Client: Which surface does my nanobody cover on its target, a response regulatory domain-containing protein from Alphaproteobacteria?

Target: MPTEKRALVLIVEDEALVRMHGCAVLEGAGFGVLEAGSADEAVGILEQHGDIRLLFSDVDLPGGMTGIELAALVHKRWPGIGLLLTSGHQRPQAADLPDDGLFLRKPWKERDVVDRLRAILDRR

Starting binder: QVQLQESGGGLVQAGGSLRLSCAASGTTSSIITMGWYRQAPGKEREFVATILKFGRINYADSVKGRFTISRDNAKNTVYLQMNSLKPEDTAVYYCAVEDLGNTRPGPGFDYWGQGTQVTVSS

In silico complex, binder last:
């Protein structure tokens, strides 16, 4: 009883346990999931996988490229990918987000992540 | 608001080497990708190499193993080390940047240099 391939989400989170939890939540909600531990790894995955529909990324990524920069790059290069950002800090200023990016404050509730990603997907 | 200046082009014998540089000036804080493209007479501009702010690199197959791209983020400068040059590498080489600050969505790079000529004689 095969069905259409489920929508593919790239989760970007540097903390391994948080990333594993996010992956399990999204898989349990019926998404396909790819994982990245950094923005640089995420770009590599995006370049190799043309079927990614959604990005779920921490804003507070360590190293050089921030999650805000990653989201802006994805919006520019892959405008069909829906974006959901999360951070432990206050919501970023509106000028810092792509036009249709969404935001969840940490700690996020599992249902809120799933509902937001489904809403983004249903809009396009 | 970004100006790009290439340097390092010239005439070289086949098998030789050249190093290109491109310095970005102006409003550079949101430059995310720097790269090199080239255009031979009568041909379309083609991709050579790109480098992201923190290291991810892509090369065209035709230059892989012979060319090396690098960048100095503090100087907003990208380099292209070209080794084992061939006559078919003869082209005008253009520096290009992808800037996240004032960029409308769409394909391509936001700012381009004027180009530097590389000529490889047989």
């Amino acid at each position: 009883m095969p069905t259409e391939k489920r929508a593919l989400v790239l989760i970007v989170e540097d903390e391994a346990l948080v990333r594993m939890h996010g992956c399990a939540v999204l898989e349990g909600a019926g998404f396909g999931v790819l994982e990245a531990g950094s923005a640089d790894e995420a770009v590599g995955i995006l370049e190799q996988h043309g079927d990614i529909r959604l990005l779920f990324s921490d804003v507070d990524l360590p190293g050089g490229m921030t999650g805000i920069e990653l989201a802006a790059l994805v919006h520019k290069r892959w405008p069909g990918i829906g974006l959901l950002l999360t951070s432990g800090h206050q919501r970023p200023q509106a000028a810092d987000l792509p036009d249709d990016g969404l935001f969840l404050r940490k700690p996020w509730k599992e249902r809120d992540v799933v509902d937001r990603l489904r809403a983004i997907l249903d809009r396009r | 608001q970004v100006q790009l200046q290439e340097s390092g082009g010239g005439l070289v014998q086949a098998g030789g080497s050249l190093r290109l540089s491109c310095a970005a000036s102006g409003t550079t804080s949101s430059i995310i990708t720097m790269g090199w493209y080239r255009q031979a007479p009568g041909k379309e501009r083609e991709f050579v190499a790109t480098i992201l702010k923190f290291g991810r690199i892509n090369y065209a197959d035709s230059v892989k193993g012979r060319f090396t791209i690098s960048r100095d983020n503090a100087k907003n400068t990208v380099y292209l080390q070209m080794n084992s040059l061939k006559p078919e590498d003869t082209a005008v080489y253009y520096c290009a940047v992808e800037d996240l600050g004032n960029t409308r969505p769409g394909p391509g790079f936001d700012y381009w240099g004027q180009g530097t000529q590389v000529t490889v004689s047989s």

Consultant: It covers two helices and a loop, mixing charged and hydrophobic side chains. Structures and outcomes here are all predictions, with no binding measurements behind them. Numbering runs sequentially along each chain, without an antibody scheme. Every mutation is in the binder, and each candidate is built on and compared with the best design so far.

Client: Which way do leucine 100 to histidine and glycine 106 to leucine, both in CDR3, shift affinity?

Consultant: Sharply downward, by prediction. Leu100 rests against target Glu69, Ala72 and Leu73, while Gly106 grazes target Lys76. The candidate has no reliable pose, so I cannot blame either mutation individually.

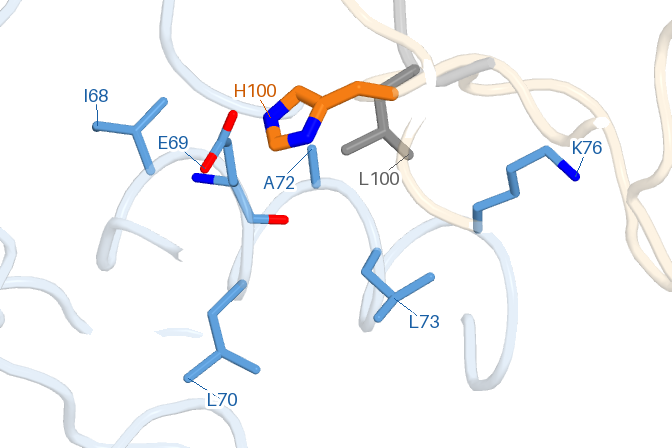
Leucine 100 to histidine, overlaid on the earlier pose near target Glu69, Ala72 and Leu73, with the old side chain gray, the new orange and the target blue. These views use one predicted model apiece and draw its polar contacts as dashes; only those that persist from model to model count as bonds in the text.

Client: Should leucine 52 to methionine with phenylalanine 54 to isoleucine, in CDR2, bind worse?

Consultant: No, it should bind better, by prediction, and both carry forward. Position 52 keeps target Val43 but leaves Met65; position 54 adds target Asp40 to Gly64 and Met65. Binder Arg56 leaves target Gly44 and gains a salt bridge to Asp40, perhaps outweighing binder Asn58's lost hydrogen bond to target Glu47.

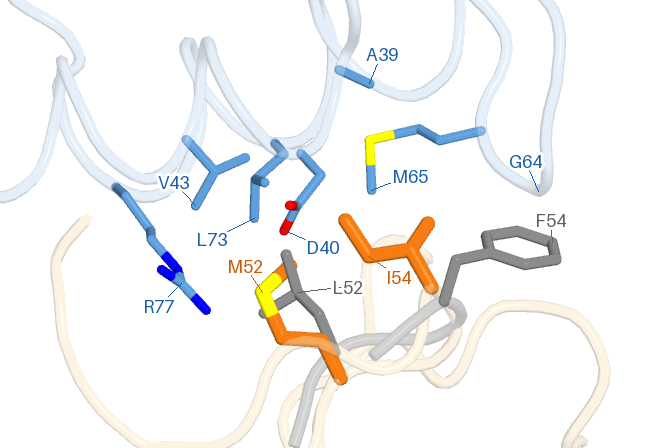
Leucine 52 to methionine and phenylalanine 54 to isoleucine near target Asp40, Val43 and Met65.

Client: Does asparagine 58 to aspartate, in CDR2, make it less sticky?

Consultant: Yes, less sticky in the prediction. Asn58 only brushes target Glu47, and aspartate makes no lasting contact. Their like charges may repel.

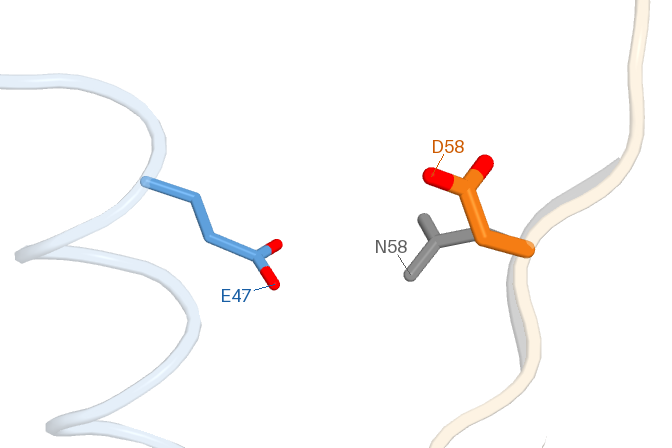
Asparagine 58 to aspartate near target Glu47.

Client: Where does affinity go with isoleucine 32 to valine, in CDR1, plus leucine 100 to isoleucine?

Consultant: Upward, as modelled, so both stay. Position 32 still meets target Met65, while Ile100 adds target Glu69 to Ala72 and Leu73. Isoleucine's branching may fit that helix better, though valine could also contribute.

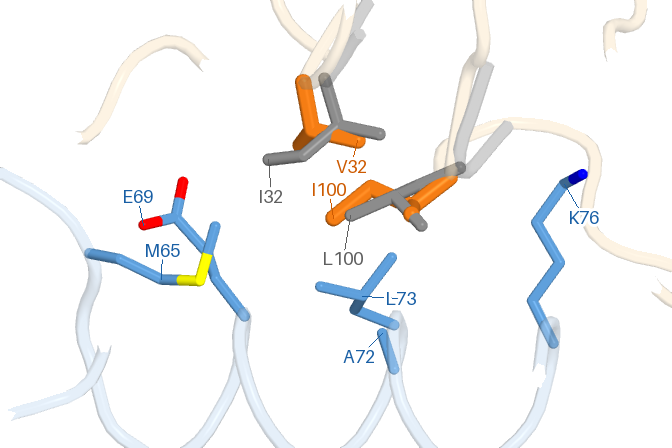
Isoleucine 32 to valine and leucine 100 to isoleucine near target Met65, Glu69, Ala72 and Leu73.

Client: Would threonine 33 to alanine, in CDR1, with arginine 56 to serine bind worse?

Consultant: Yes, far worse is predicted. Thr33 hydrogen-bonds to target Arg77; Arg56 forms salt bridges with target Asp40 and Glu47 and lies against Val43. Alanine lacks the hydroxyl and serine the charge, and no dependable pose emerges.

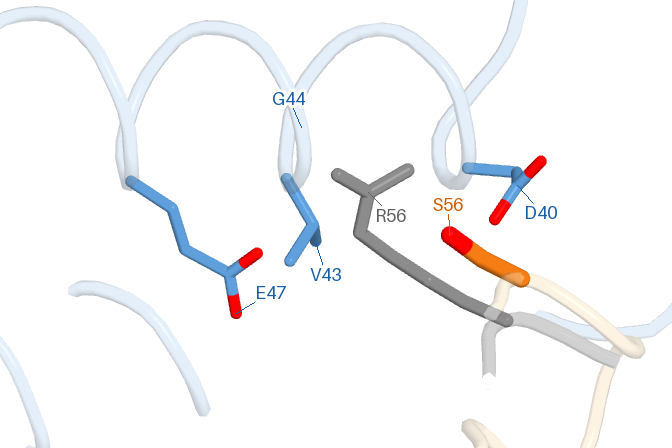
Arginine 56 to serine near target Asp40, Val43 and Glu47.

Client: Is it less sticky with arginine 56 to leucine alone?

Consultant: Yes, computed stickiness falls. Leucine keeps target Val43, which binder Ile54 now also touches, but both salt bridges vanish. Hydrophobic contact apparently cannot replace them.

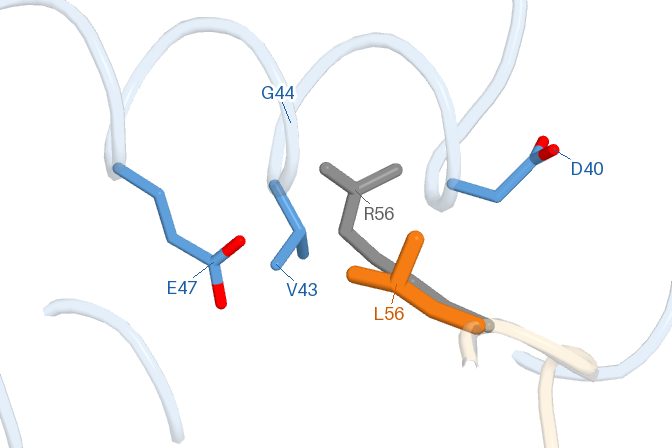
Arginine 56 to leucine near target Asp40, Val43 and Glu47.

Client: Which way does arginine 56 to threonine move affinity?

Consultant: Predicted affinity drops steeply. Threonine hydrogen-bonds to target Asp40 but loses both salt bridges and the Val43 contact that leucine retains. That suggests reach matters alongside charge.

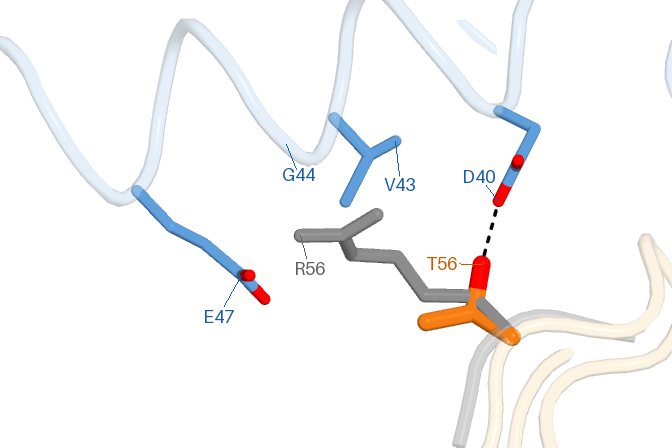
Arginine 56 to threonine near target Asp40, Val43 and Glu47.

Client: Should asparagine 102 to valine, in CDR3, bind worse?

Consultant: No, expect about the same, so Asn102 stays. Neither side chain holds onto the target. Binder Glu98 loses its salt bridge to target Lys76, without evident cost.

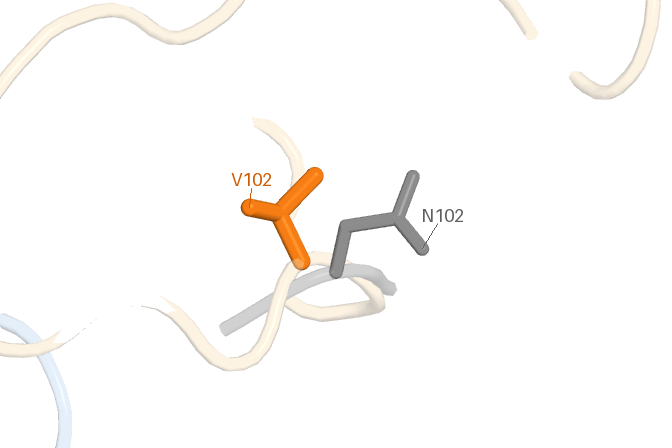
Asparagine 102 to valine, with no target residue close enough to draw.

Client: Does phenylalanine 109 to methionine, in CDR3, reduce stickiness?

Consultant: No, it is predicted to be stickier and becomes the best design so far. Neither residue steadily touches the target. Binder Ile54 gains target Val43, while binder Gly106 loses a backbone hydrogen bond to target Lys76. Any benefit seems indirect, and the contacts leave it unexplained.

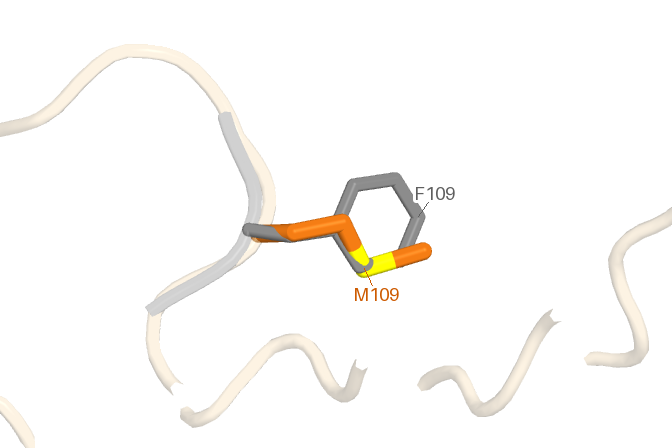
Phenylalanine 109 to methionine, with no target residue close enough to draw.

Client: How do lysine 53 to asparagine and arginine 56 to glycine, in CDR2, shift affinity?

Consultant: Far downward, in the prediction. Position 53 loses its salt bridge to target Glu69 and merely skims Gly64 and Met65. Gly56 just brushes target Asp40, and binder Ile54 slips from target Val43 to Ala39. Stripping both positive charges from this acidic patch probably explains it.

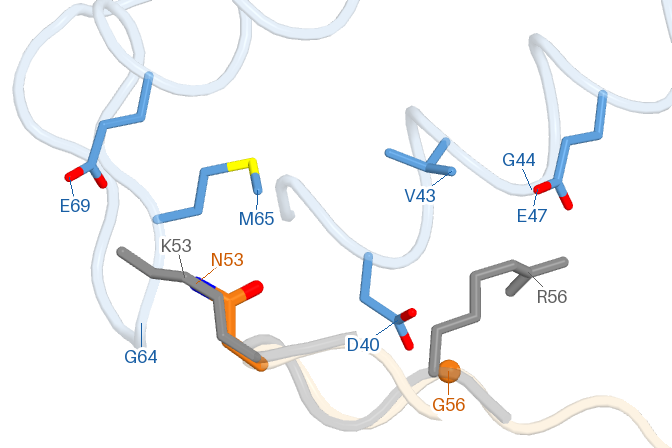
Lysine 53 to asparagine and arginine 56 to glycine near target Asp40, Glu47 and Glu69.

Client: Would aspartate 99 to proline with isoleucine 100 to threonine, in CDR3, bind worse?

Consultant: Yes, much worse, as computed. Asp99 hardly meets target Lys76, whereas Ile100 covers target Glu69, Ala72 and Leu73. The candidate finds no trustworthy pose. Proline might distort the loop, or threonine might be too polar.

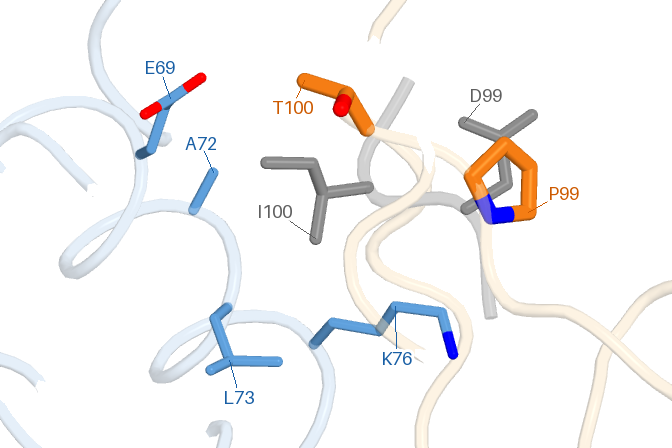
Aspartate 99 to proline and isoleucine 100 to threonine, overlaid on the earlier pose near target Ala72, Leu73 and Lys76.

Client: Is it less sticky with asparagine 102 to valine plus arginine 104 to glutamate, in CDR3?

Consultant: No, about equally sticky by prediction, so neither is adopted. Both positions lack stable target contacts before and after, which may be why even a charge reversal is tolerated.

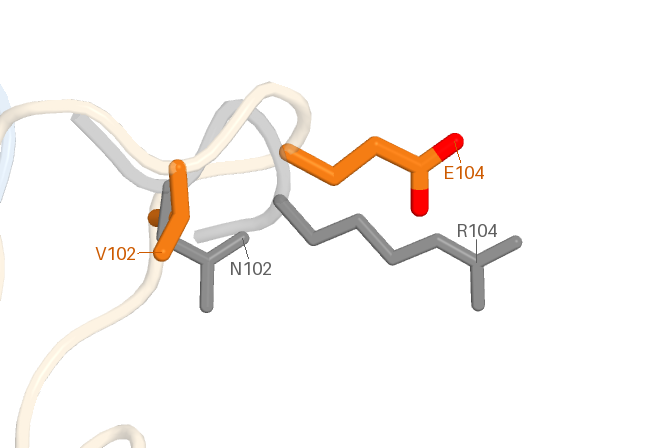
Asparagine 102 to valine and arginine 104 to glutamate, with no target residue close enough to draw.

Client: Which direction does isoleucine 54 to tyrosine take affinity?

Consultant: Downward, as modelled. Tyrosine keeps target Met65, adds Gly64 and hydrogen-bonds to Glu69, but abandons Asp40 and Val43. Binder Glu98 gains packing against target Arg77, yet binder Val32 loses target Met65 and binder Arg56 loses its bridge to target Asp40. The ring may unsettle its neighbours.

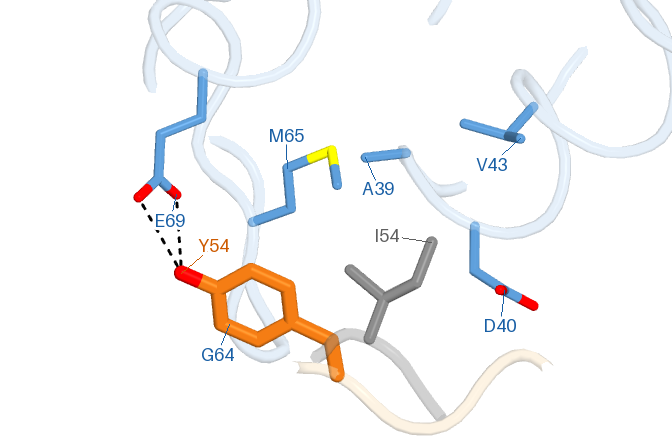
Isoleucine 54 to tyrosine near target Asp40, Val43, Met65 and Glu69.

Client: Should isoleucine 54 to tyrosine with isoleucine 100 to leucine bind worse?

Consultant: Yes, weaker binding is expected. Tyrosine makes the same trade, and Leu100 keeps target Ala72 and Leu73 but loses Glu69. Binder Val32 and Met52 leave target Met65 and Val43, respectively, though binder Arg56 gains a hydrogen bond to target Asp40's backbone. Tyrosine alone already hurts, so leucine's share is unclear.

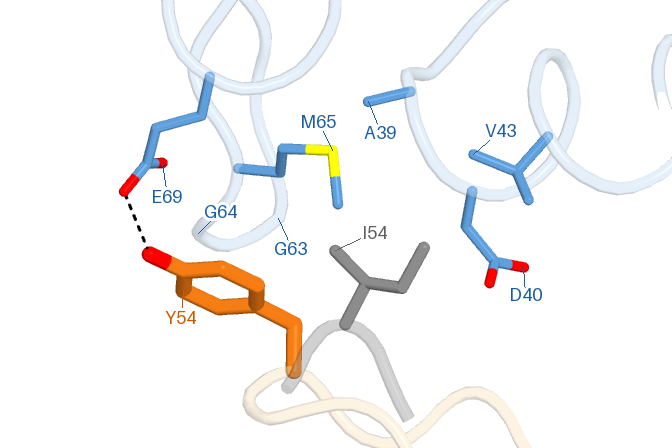
Isoleucine 54 to tyrosine near target Asp40, Gly64, Met65 and Glu69.

Client: With Met109 in place, does arginine 56 to leucine make it less sticky?

Consultant: Yes, the prediction is again less sticky. Leucine holds target Val43 but forfeits the bridges to Asp40 and Glu47. A new contact between binder Met52 and target Arg77 apparently cannot compensate.

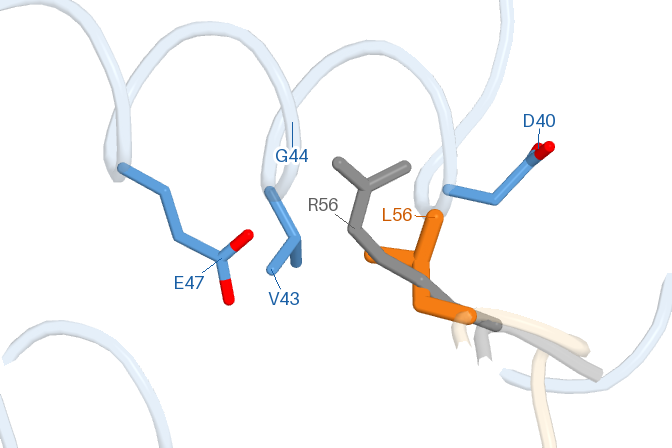
Arginine 56 to leucine near target Asp40, Val43 and Glu47.

Client: Where does aspartate 110 to asparagine, in CDR3, send affinity?

Consultant: Predicted affinity falls. The salt bridge to target Lys76 fades to a glancing touch. The two side chains are similar in size, which points to the missing charge.

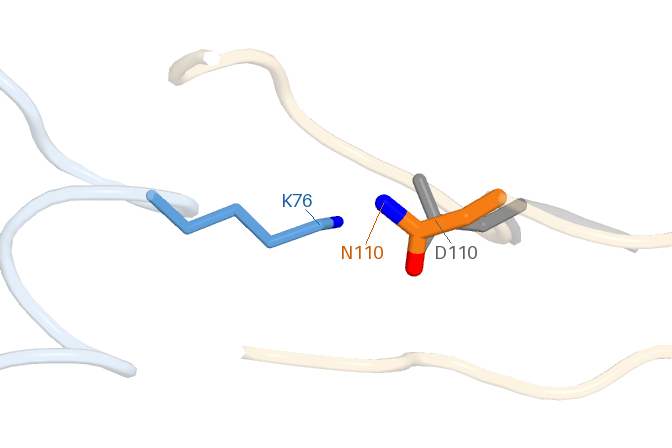
Aspartate 110 to asparagine near target Lys76.

Client: Which design comes out best overall?

Consultant: The one carrying Val32, Met52, Ile54, Ile100 and Met109. It is predicted to bind far better than the start, with moderate confidence in its interface.

Final binder: QVQLQESGGGLVQAGGSLRLSCAASGTTSSIVTMGWYRQAPGKEREFVATIMKIGRINYADSVKGRFTISRDNAKNTVYLQMNSLKPEDTAVYYCAVEDIGNTRPGPGMDYWGQGTQVTVSS

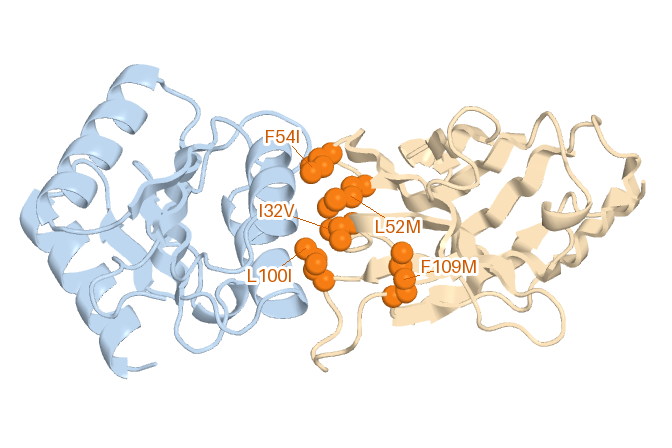
The final complex, target pale blue and binder pale orange, with side chains that differ from the start as orange spheres.

Client: So what does this target want from a binder?

Consultant: The predictions favor complementary charges around compact hydrophobic contacts. Binder Arg56 supplies a long, positive side chain for target Asp40 and Glu47, and binder Asp110 a negative one for target Lys76. Binder Ile54 suits target Val43 and Met65, supported by binder Met52 and Val32, while binder Ile100 suits target Ala72 and Leu73. Met109 appears to help indirectly.

The favored design also pairs binder Lys53 with target Glu69, binder Thr33 with target Arg77, and binder Glu98 with target Lys76 and Arg77, though no candidate isolates their value. The predictions argue against neutralizing binder positions 56 or 110, placing aspartate at 58, or putting tyrosine at 54. Polar residues at 100 look risky, but appear only alongside other mutations.